The binder, an antibody Fv, covers a mostly helical patch of the bacterial quinol monooxygenase YgiN, where hydrophobic side chains lie among lysines and a few strand residues line the edge.

Target sequence: MAQTSTAPVVRMAELEIDPAQLDAYTALLTEEIEASVRIEPGVLALNAVAVKGSPNQIRILEVYADQAAYEAHLKTPHFLKYKSGTAAMVRSLRLIETDPVMLCSKPGKGADACSPATR

Starting binder: VH: EVQLVQSGAEVKKPGASVKVSCKASGYISTYTFAHWVRQAPGQGLEWIGGIFPVYGATYYRRKFQGRVTMTADTSTSTVYMELSSLRSEDTAVYYCARTRYVGLVVELAFFYWGQGTLVTVSS VL: DVQVTQSPSSLSASVGDRVTITCRSSQSHEDTYFPNYLSWYLHKPGKAPQLLIYDASKRASGVPDRFSGSGSGTDFTLTISSLQPEDFATYYCLQYSDFRLTFGQGTKVEIK

Predicted structure:
Amino acid sequence: MAQTSTAPVVRMAELEIDPAQLDAYTALLTEEIEASVRIEPGVLALNAVAVKGSPNQIRILEVYADQAAYEAHLKTPHFLKYKSGTAAMVRSLRLIETDPVMLCSKPGKGADACSPATR
Amino acid sequence: EVQLVQSGAEVKKPGASVKVSCKASGYISTYTFAHWVRQAPGQGLEWIGGIFPVYGATYYRRKFQGRVTMTADTSTSTVYMELSSLRSEDTAVYYCARTRYVGLVVELAFFYWGQGTLVTVSS
Amino acid sequence: DVQVTQSPSSLSASVGDRVTITCRSSQSHEDTYFPNYLSWYLHKPGKAPQLLIYDASKRASGVPDRFSGSGSGTDFTLTISSLQPEDFATYYCLQYSDFRLTFGQGTKVEIK
């Protein structure tokens, strides 16, 4: 078989959310993440956290199987719903491209072991 | 193959409103965007706005905000654009366009176009 | 909204010529999810526009391979490798930003 060098696409999103709309934003984000992980086999992880003491500062680690999976994710109905519904709630967005050093999690409900980066 | 069929030409006076319809013949997913584009005589193409019918979300070019309303009737696969407070510079051919939904992917380019509707605004 | 400028505004060419049209936007797509959502359309008087290229570089079904698109970020190019008689038309790029779209002003390709 042809060996593809399609490395995972790993991004860190940093968002500042309007505090008055934080609950509405979180509901849309939660819906989007749940749908993405359930429906899209190429979405390997979407892990969203709020900075302690600054709950409107959201950080999302995004892991996609490859560039094609990432591009397809951006065109799904559930992502487009989230993006359009939250546009007025997001004060700033920074997308940081990353090179994975190590992607690792404990087995749990569907979780697998560590996956070293493909160079 | 999807065909988009628009309502017929309209002649209106300044200050009136016009509502143009665009019906898809054949299957088109509610996950496709619908857009309206116009071309005034001697001018280029101008995007007016769009609608995402499954969620009812609308997006208007700022210069039309407050004068344009876009709606969809998903049971008849028909989208509408209403433009109010018409002026002579609103004389144009109005096109509807639609995107495509294939394999969980909402393509954002305008794959399907209607035949156009001439709207003439004159006193 | 994003400003989108096509270059040139018009050109004269002969059948068989290579034609290059550029599209430039005023906004960097660096902090956006949609960096390559630019499409190209052909438009002839009395006809609806026709999609040629989507996602910067993908040819729509039925579009001849003499049409190609390239670019990313703020600068995009449509190339017609060998102009044919049916290619004399006005060409438009369409750039997506924040669920709003902006056409370039158009490039009229005329017979020399």

Every structure and binding outcome here is a computed prediction, not a measurement. Binder residues carry H: or L: for the heavy or light chain, each numbered sequentially, and target residues have no prefix. Each trial is compared with the current lead, initially the starting binder.

What is H:Tyr55Lys likely to do to binding? Likely diminish it. In CDR-H2, the tyrosine rests against Lys81. The variant has no reliable pose, so contacts cannot explain the result, though a positive charge beside Lys81 could be repelled.

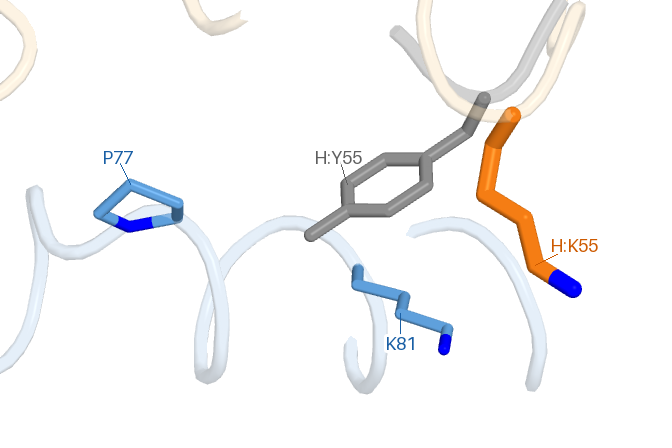
H:Tyr55Lys near Pro77 and Lys81, with the old side chain gray, the new one orange and target residues blue. These views use one predicted model apiece and draw its polar contacts as dashes; only those that persist from model to model count as bonds in the text.

H:Leu104Gly with L:Asp31Asn: good idea or bad idea for binding? Good idea: predicted affinity rises, and this becomes the current lead. H:104 in CDR-H3 only grazes Lys75, Thr76 and Pro77 before and after, while L:31 in CDR-L1 now brushes Arg94 as well as Leu93. Backbone hydrogen bonds appear from L:Glu30 to Leu95 and from L:Tyr33 to Tyr70, perhaps outweighing the lost bond from H:Tyr59 to Ser84. Neither mutation can be credited alone.

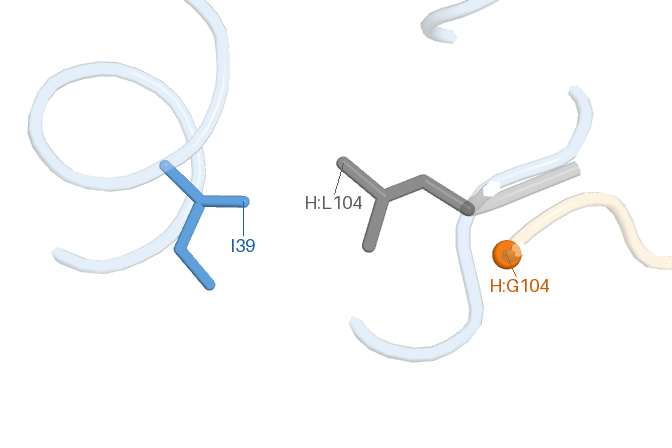
H:Leu104Gly, shown with Ile39 of the target.

After L:Asp98Ile, how well does this binder bind? Probably less well than before. The CDR-L3 aspartate hardly reaches Lys83, whereas isoleucine presses against Leu80 and Lys83. Both recently gained backbone hydrogen bonds disappear, however, suggesting that the extra packing displaces CDR-L1.

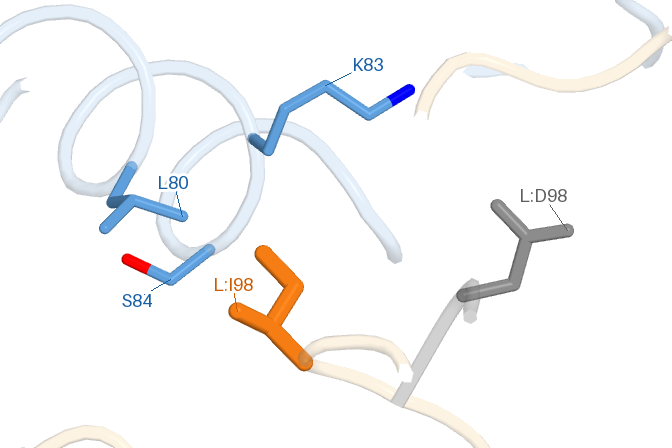
L:Asp98Ile near Leu80, Lys83 and Ser84, with the old binder laid onto the new pose.

Does the H:Tyr55Pro variant bind more tightly than the current lead? No, predicted binding is essentially unchanged, so the lead stays. Proline keeps the contact with Lys81 and adds Gly85, while H:Phe52 trades Leu80 for Ser84. A compact, uncharged ring can apparently stand in for the aromatic one.

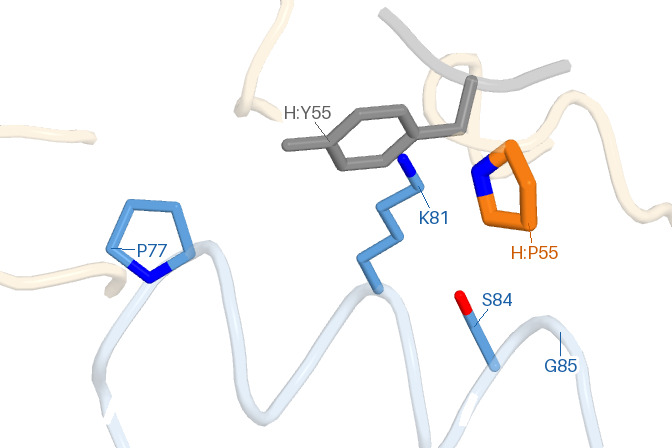
H:Tyr55Pro beside Pro77, Lys81, Ser84 and Gly85.

What are H:Tyr55Glu and L:Thr32Phe together likely to do to binding? Likely weaken it. Glutamate still lies against Lys81 and adds a hydrogen bond to Ser84, and L:32 exchanges a faint touch on Leu95 for packing on Leu93. Yet L:Tyr33 loses Leu93 and L:Glu30 loses its backbone bond to Leu95. Either the missing tyrosine ring or a disturbed CDR-L1 could be responsible.

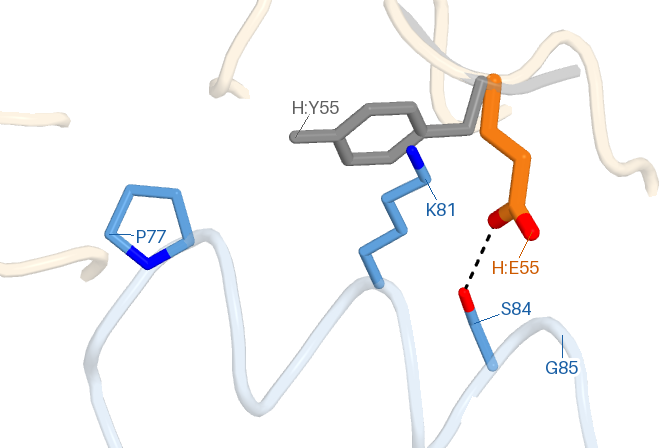
H:Tyr55Glu beside Pro77, Lys81, Ser84 and Gly85.

Is H:Val105Leu a good idea or a bad one? A good one: modelled affinity rises, and the mutation is carried forward. Valine in this CDR-H3 position contacts only Lys75, while leucine spans Ala72, Lys75 and Thr76. One more carbon seems to let it cover more of the helix, even as neighboring H:Val106 gives up packing against Lys75 and Pro77.

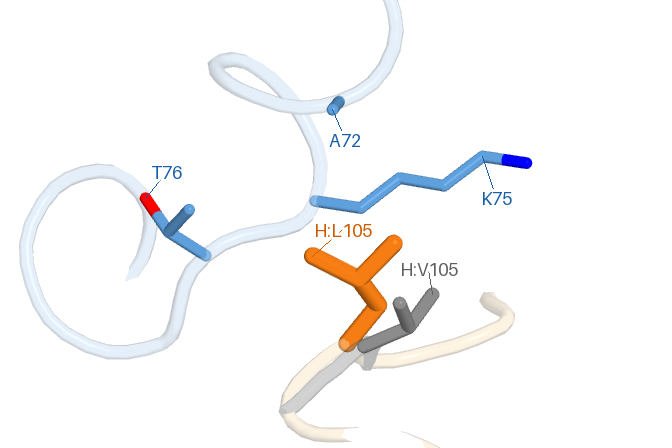
H:Val105Leu with Ala72, Lys75 and Thr76.

After H:Ala57Ile and L:Tyr37Trp, how well does the binder bind? Probably better than before, and both join the current lead. The CDR-H2 alanine only skims Ser84, but isoleucine covers Lys81, Ser84 and Gly85. In CDR-L1, tryptophan sits on Leu74 where tyrosine met Lys75; L:Pro35 also gains Leu74, while L:Tyr33 lets go of Leu74, Phe79 and Lys83. Burying more nonpolar surface may explain the gain, though the two contributions cannot be separated.

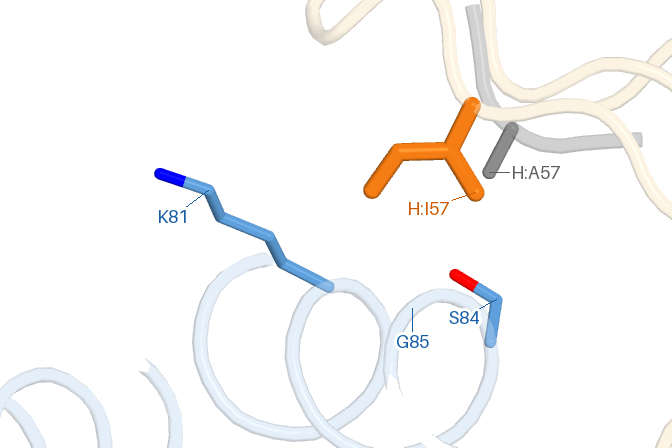
H:Ala57Ile with Lys81, Ser84 and Gly85.

Does a variant with H:Leu105Ile and L:Phe34Leu hold the target more tightly? No, binding is predicted to be weaker. Isoleucine keeps Ala72 and Lys75 but misses Thr76. In CDR-L1, leucine settles on Leu74, where phenylalanine only brushed Tyr70 and Leu74, and L:Pro35 loses Leu74. The cost could come from either chain.

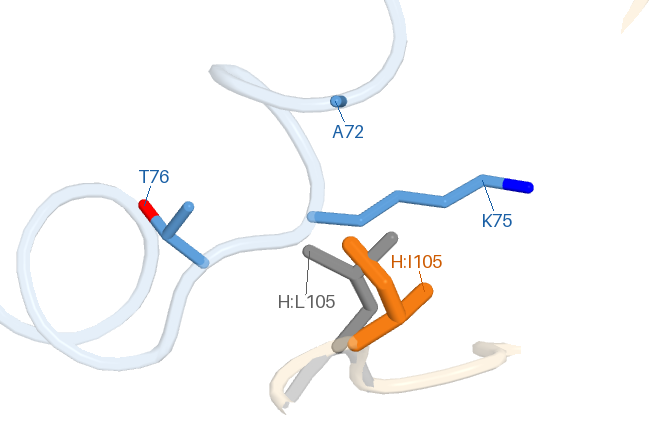
H:Leu105Ile with Ala72, Lys75 and Thr76.

What is L:Trp37Phe likely to do to binding? Likely nothing, so tryptophan stays. The smaller ring contacts Lys75 instead of Leu74, while L:Tyr33 returns to Leu74 and Lys83 and hydrogen-bonds to Glu62. The loop's aromatic residues seem able to cover for one another.

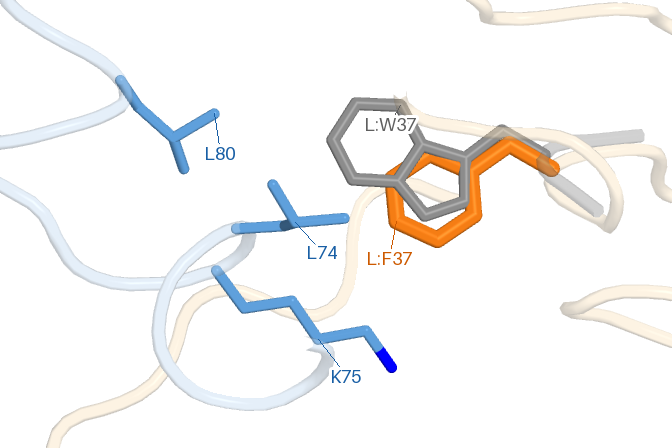
L:Trp37Phe near Leu74, Lys75 and Leu80.

How about L:Asp55Trp: good or bad for binding? Neither, really. Computed binding holds steady, and the lead is unchanged. This CDR-L2 position gives up a salt bridge with Lys75 and leans on Glu71 instead. That contact, along with new packing of H:Glu107 against Lys75 and regained CDR-L1 hydrogen bonds, may offset the loss.

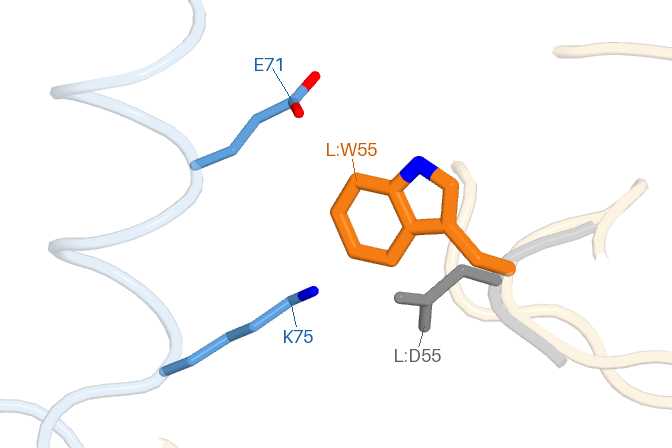
L:Asp55Trp near Glu71 and Lys75.

With H:Ile57Gln and L:Tyr33Val in place, how well does the binder bind? Probably less well. Glutamine keeps Lys81 and Gly85 but replaces packing on Ser84 with a hydrogen bond. Valine contacts Leu74 and Phe79, whereas tyrosine reached Glu97. Burying a polar amide may cost more than its bond repays, but the lost aromatic ring could also matter.

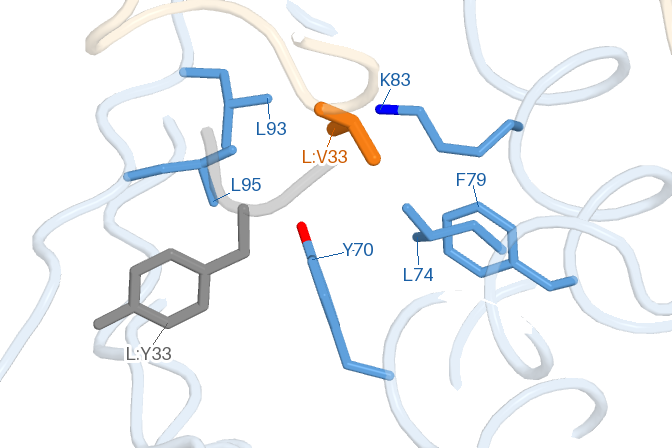
L:Tyr33Val near Tyr70, Leu74, Phe79 and Leu95, with the old binder laid onto the new pose.

Do L:Lys58Ser and L:Asp98Phe give tighter binding than the current lead? No, it is expected to be weaker. Serine removes a positive charge near Lys75 but makes no lasting contact. Phenylalanine lies against Phe79, Leu80 and Lys83, where aspartate only grazed Ala87, while CDR-H2 loses contacts with Lys81, Ser84 and Gly85. As with isoleucine, a hydrophobic residue at L:98 may gain locally at another loop's expense, though the paired mutation leaves this uncertain.

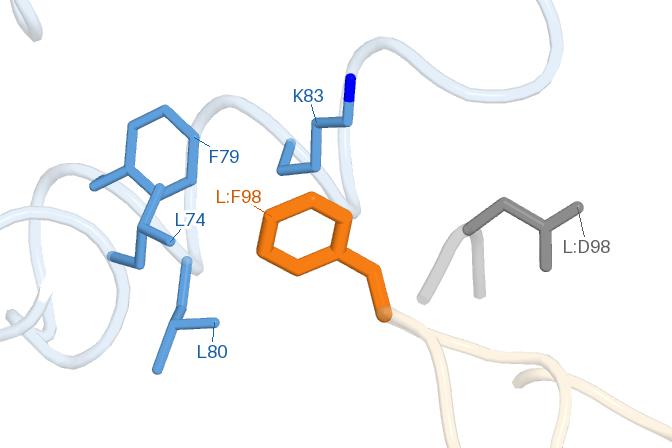
L:Asp98Phe with Leu74, Phe79, Leu80 and Lys83.

What is H:Val106Asp likely to do to binding? Likely reduce it. Both residues form a backbone hydrogen bond with Lys75 and rest on Leu80, so their contacts do not explain the difference. Plausibly, it is costly to strip water from a carboxylate and set it against a leucine.

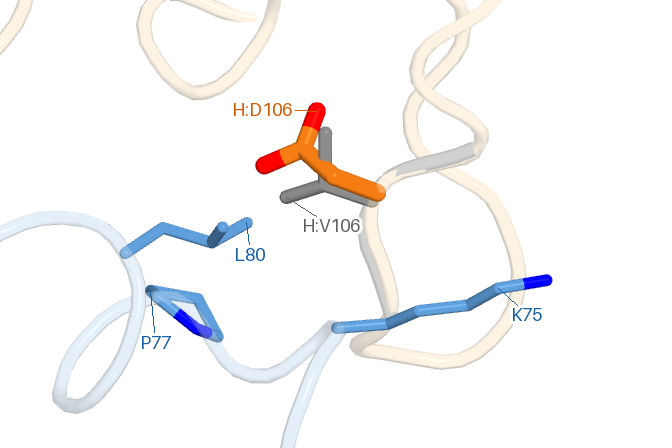
H:Val106Asp with Lys75, Pro77 and Leu80.

Is L:Tyr33Ile a good move or a bad one? Neither: predicted binding stays level, and tyrosine remains. The contact shifts from Glu97 to Leu95, a natural partner for isoleucine, and L:Phe34 picks up Lys83. An aromatic ring therefore seems optional at L:33.

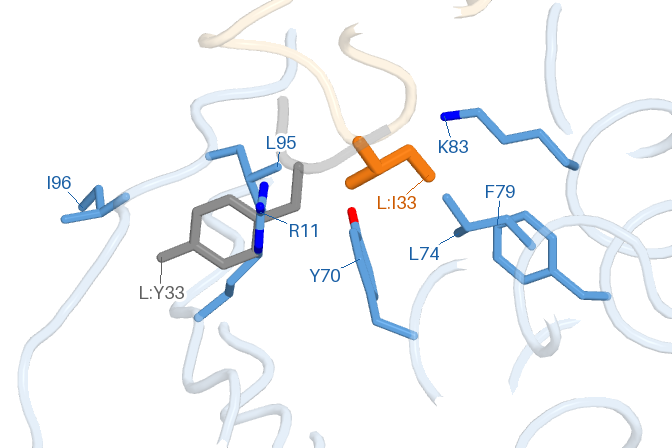
L:Tyr33Ile near Tyr70, Leu74, Phe79, Lys83 and Leu95.

After H:Phe33Leu and H:Leu105Ile, how well does the binder bind? Probably about as well as before, and neither is kept. H:33 in CDR-H1 loses its hold on Leu80, and isoleucine again misses Thr76. In possible compensation, H:Val106 gains Pro77, H:Glu107 packs against Lys75, and L:Glu30 regains its bond to Leu95. Isoleucine at H:105 thus appears tolerable in this pairing.

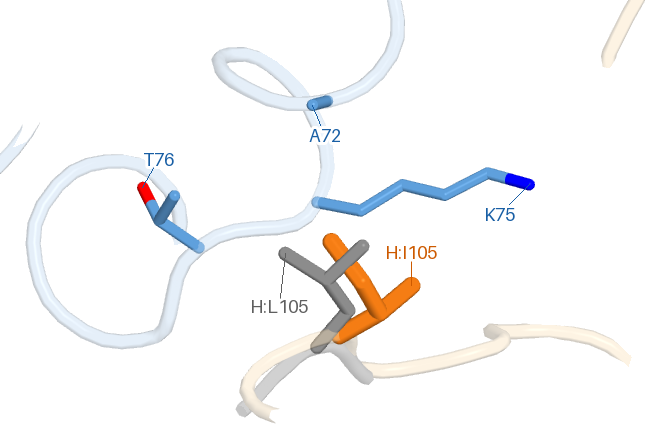
H:Leu105Ile beside Ala72, Lys75 and Thr76.

Does the L:Phe34Tyr variant bind the target more tightly? No, modelled binding is much the same, so phenylalanine stays. Tyrosine turns a glancing contact with Leu74 into a fuller one as L:Pro35 loses that residue, perhaps an even exchange.

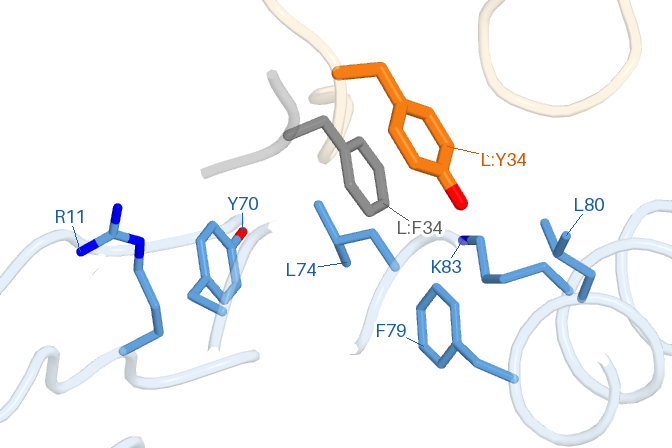
L:Phe34Tyr near Tyr70, Leu74, Phe79, Leu80 and Lys83.

What is H:Tyr55Met likely to do to binding? Likely diminish it. Methionine still meets Lys81, but H:Ile57 loses Lys81 and H:Tyr59 loses Ser84. Since proline is tolerated here and the lysine, glutamate and methionine variants all fall behind, a rigid ring may support CDR-H2 better than a flexible chain.

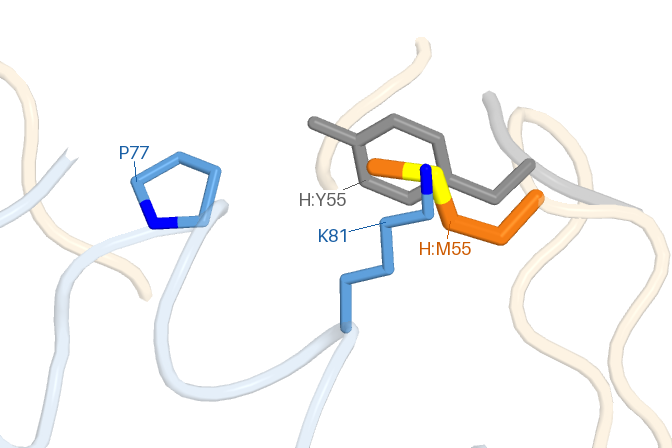
H:Tyr55Met near Pro77 and Lys81.

The best design overall carries H:Ala57Ile, H:Leu104Gly, H:Val105Leu, L:Asp31Asn and L:Tyr37Trp. It is predicted to bind far better than the starting binder, and its interface is modelled with confidence.

Final binder: VH: EVQLVQSGAEVKKPGASVKVSCKASGYISTYTFAHWVRQAPGQGLEWIGGIFPVYGITYYRRKFQGRVTMTADTSTSTVYMELSSLRSEDTAVYYCARTRYVGGLVELAFFYWGQGTLVTVSS VL: DVQVTQSPSSLSASVGDRVTITCRSSQSHENTYFPNWLSWYLHKPGKAPQLLIYDASKRASGVPDRFSGSGSGTDFTLTISSLQPEDFATYYCLQYSDFRLTFGQGTKVEIK

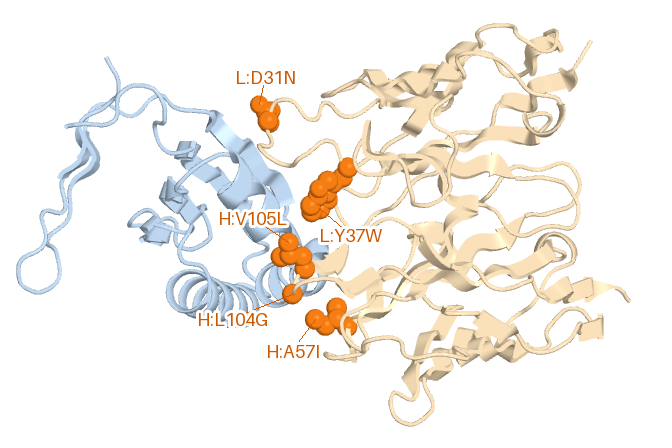
The whole final complex, with the target pale blue, the binder pale orange and side chains that differ from the start as orange spheres.

So what does this target want from a binder? The predictions favor nonpolar coverage of the helical surface from Glu71 to Gly85. Leucine at H:105 spans Ala72, Lys75 and Thr76, while isoleucine at H:57 and tryptophan at L:37, favored as a pair, cover the Ser84 region and Leu74; phenylalanine serves about equally at L:37. H:Tyr31 and H:Tyr101 meet Pro77, and H:Phe33, H:Phe52, H:Val106, H:Leu108 and L:Phe99 surround Leu80. Lys75 takes a backbone hydrogen bond from H:Val106 and salt bridges from H:Glu107 and L:Asp55, the latter replaceable by tryptophan.

The predictions also favor a ring at H:55 against Lys81, and allow isoleucine at L:33 or tyrosine at L:34. They argue against charged or flexible side chains at H:55, aspartate at H:106 and bulky hydrophobic residues at L:98, where new local packing comes with lost contacts in other loops.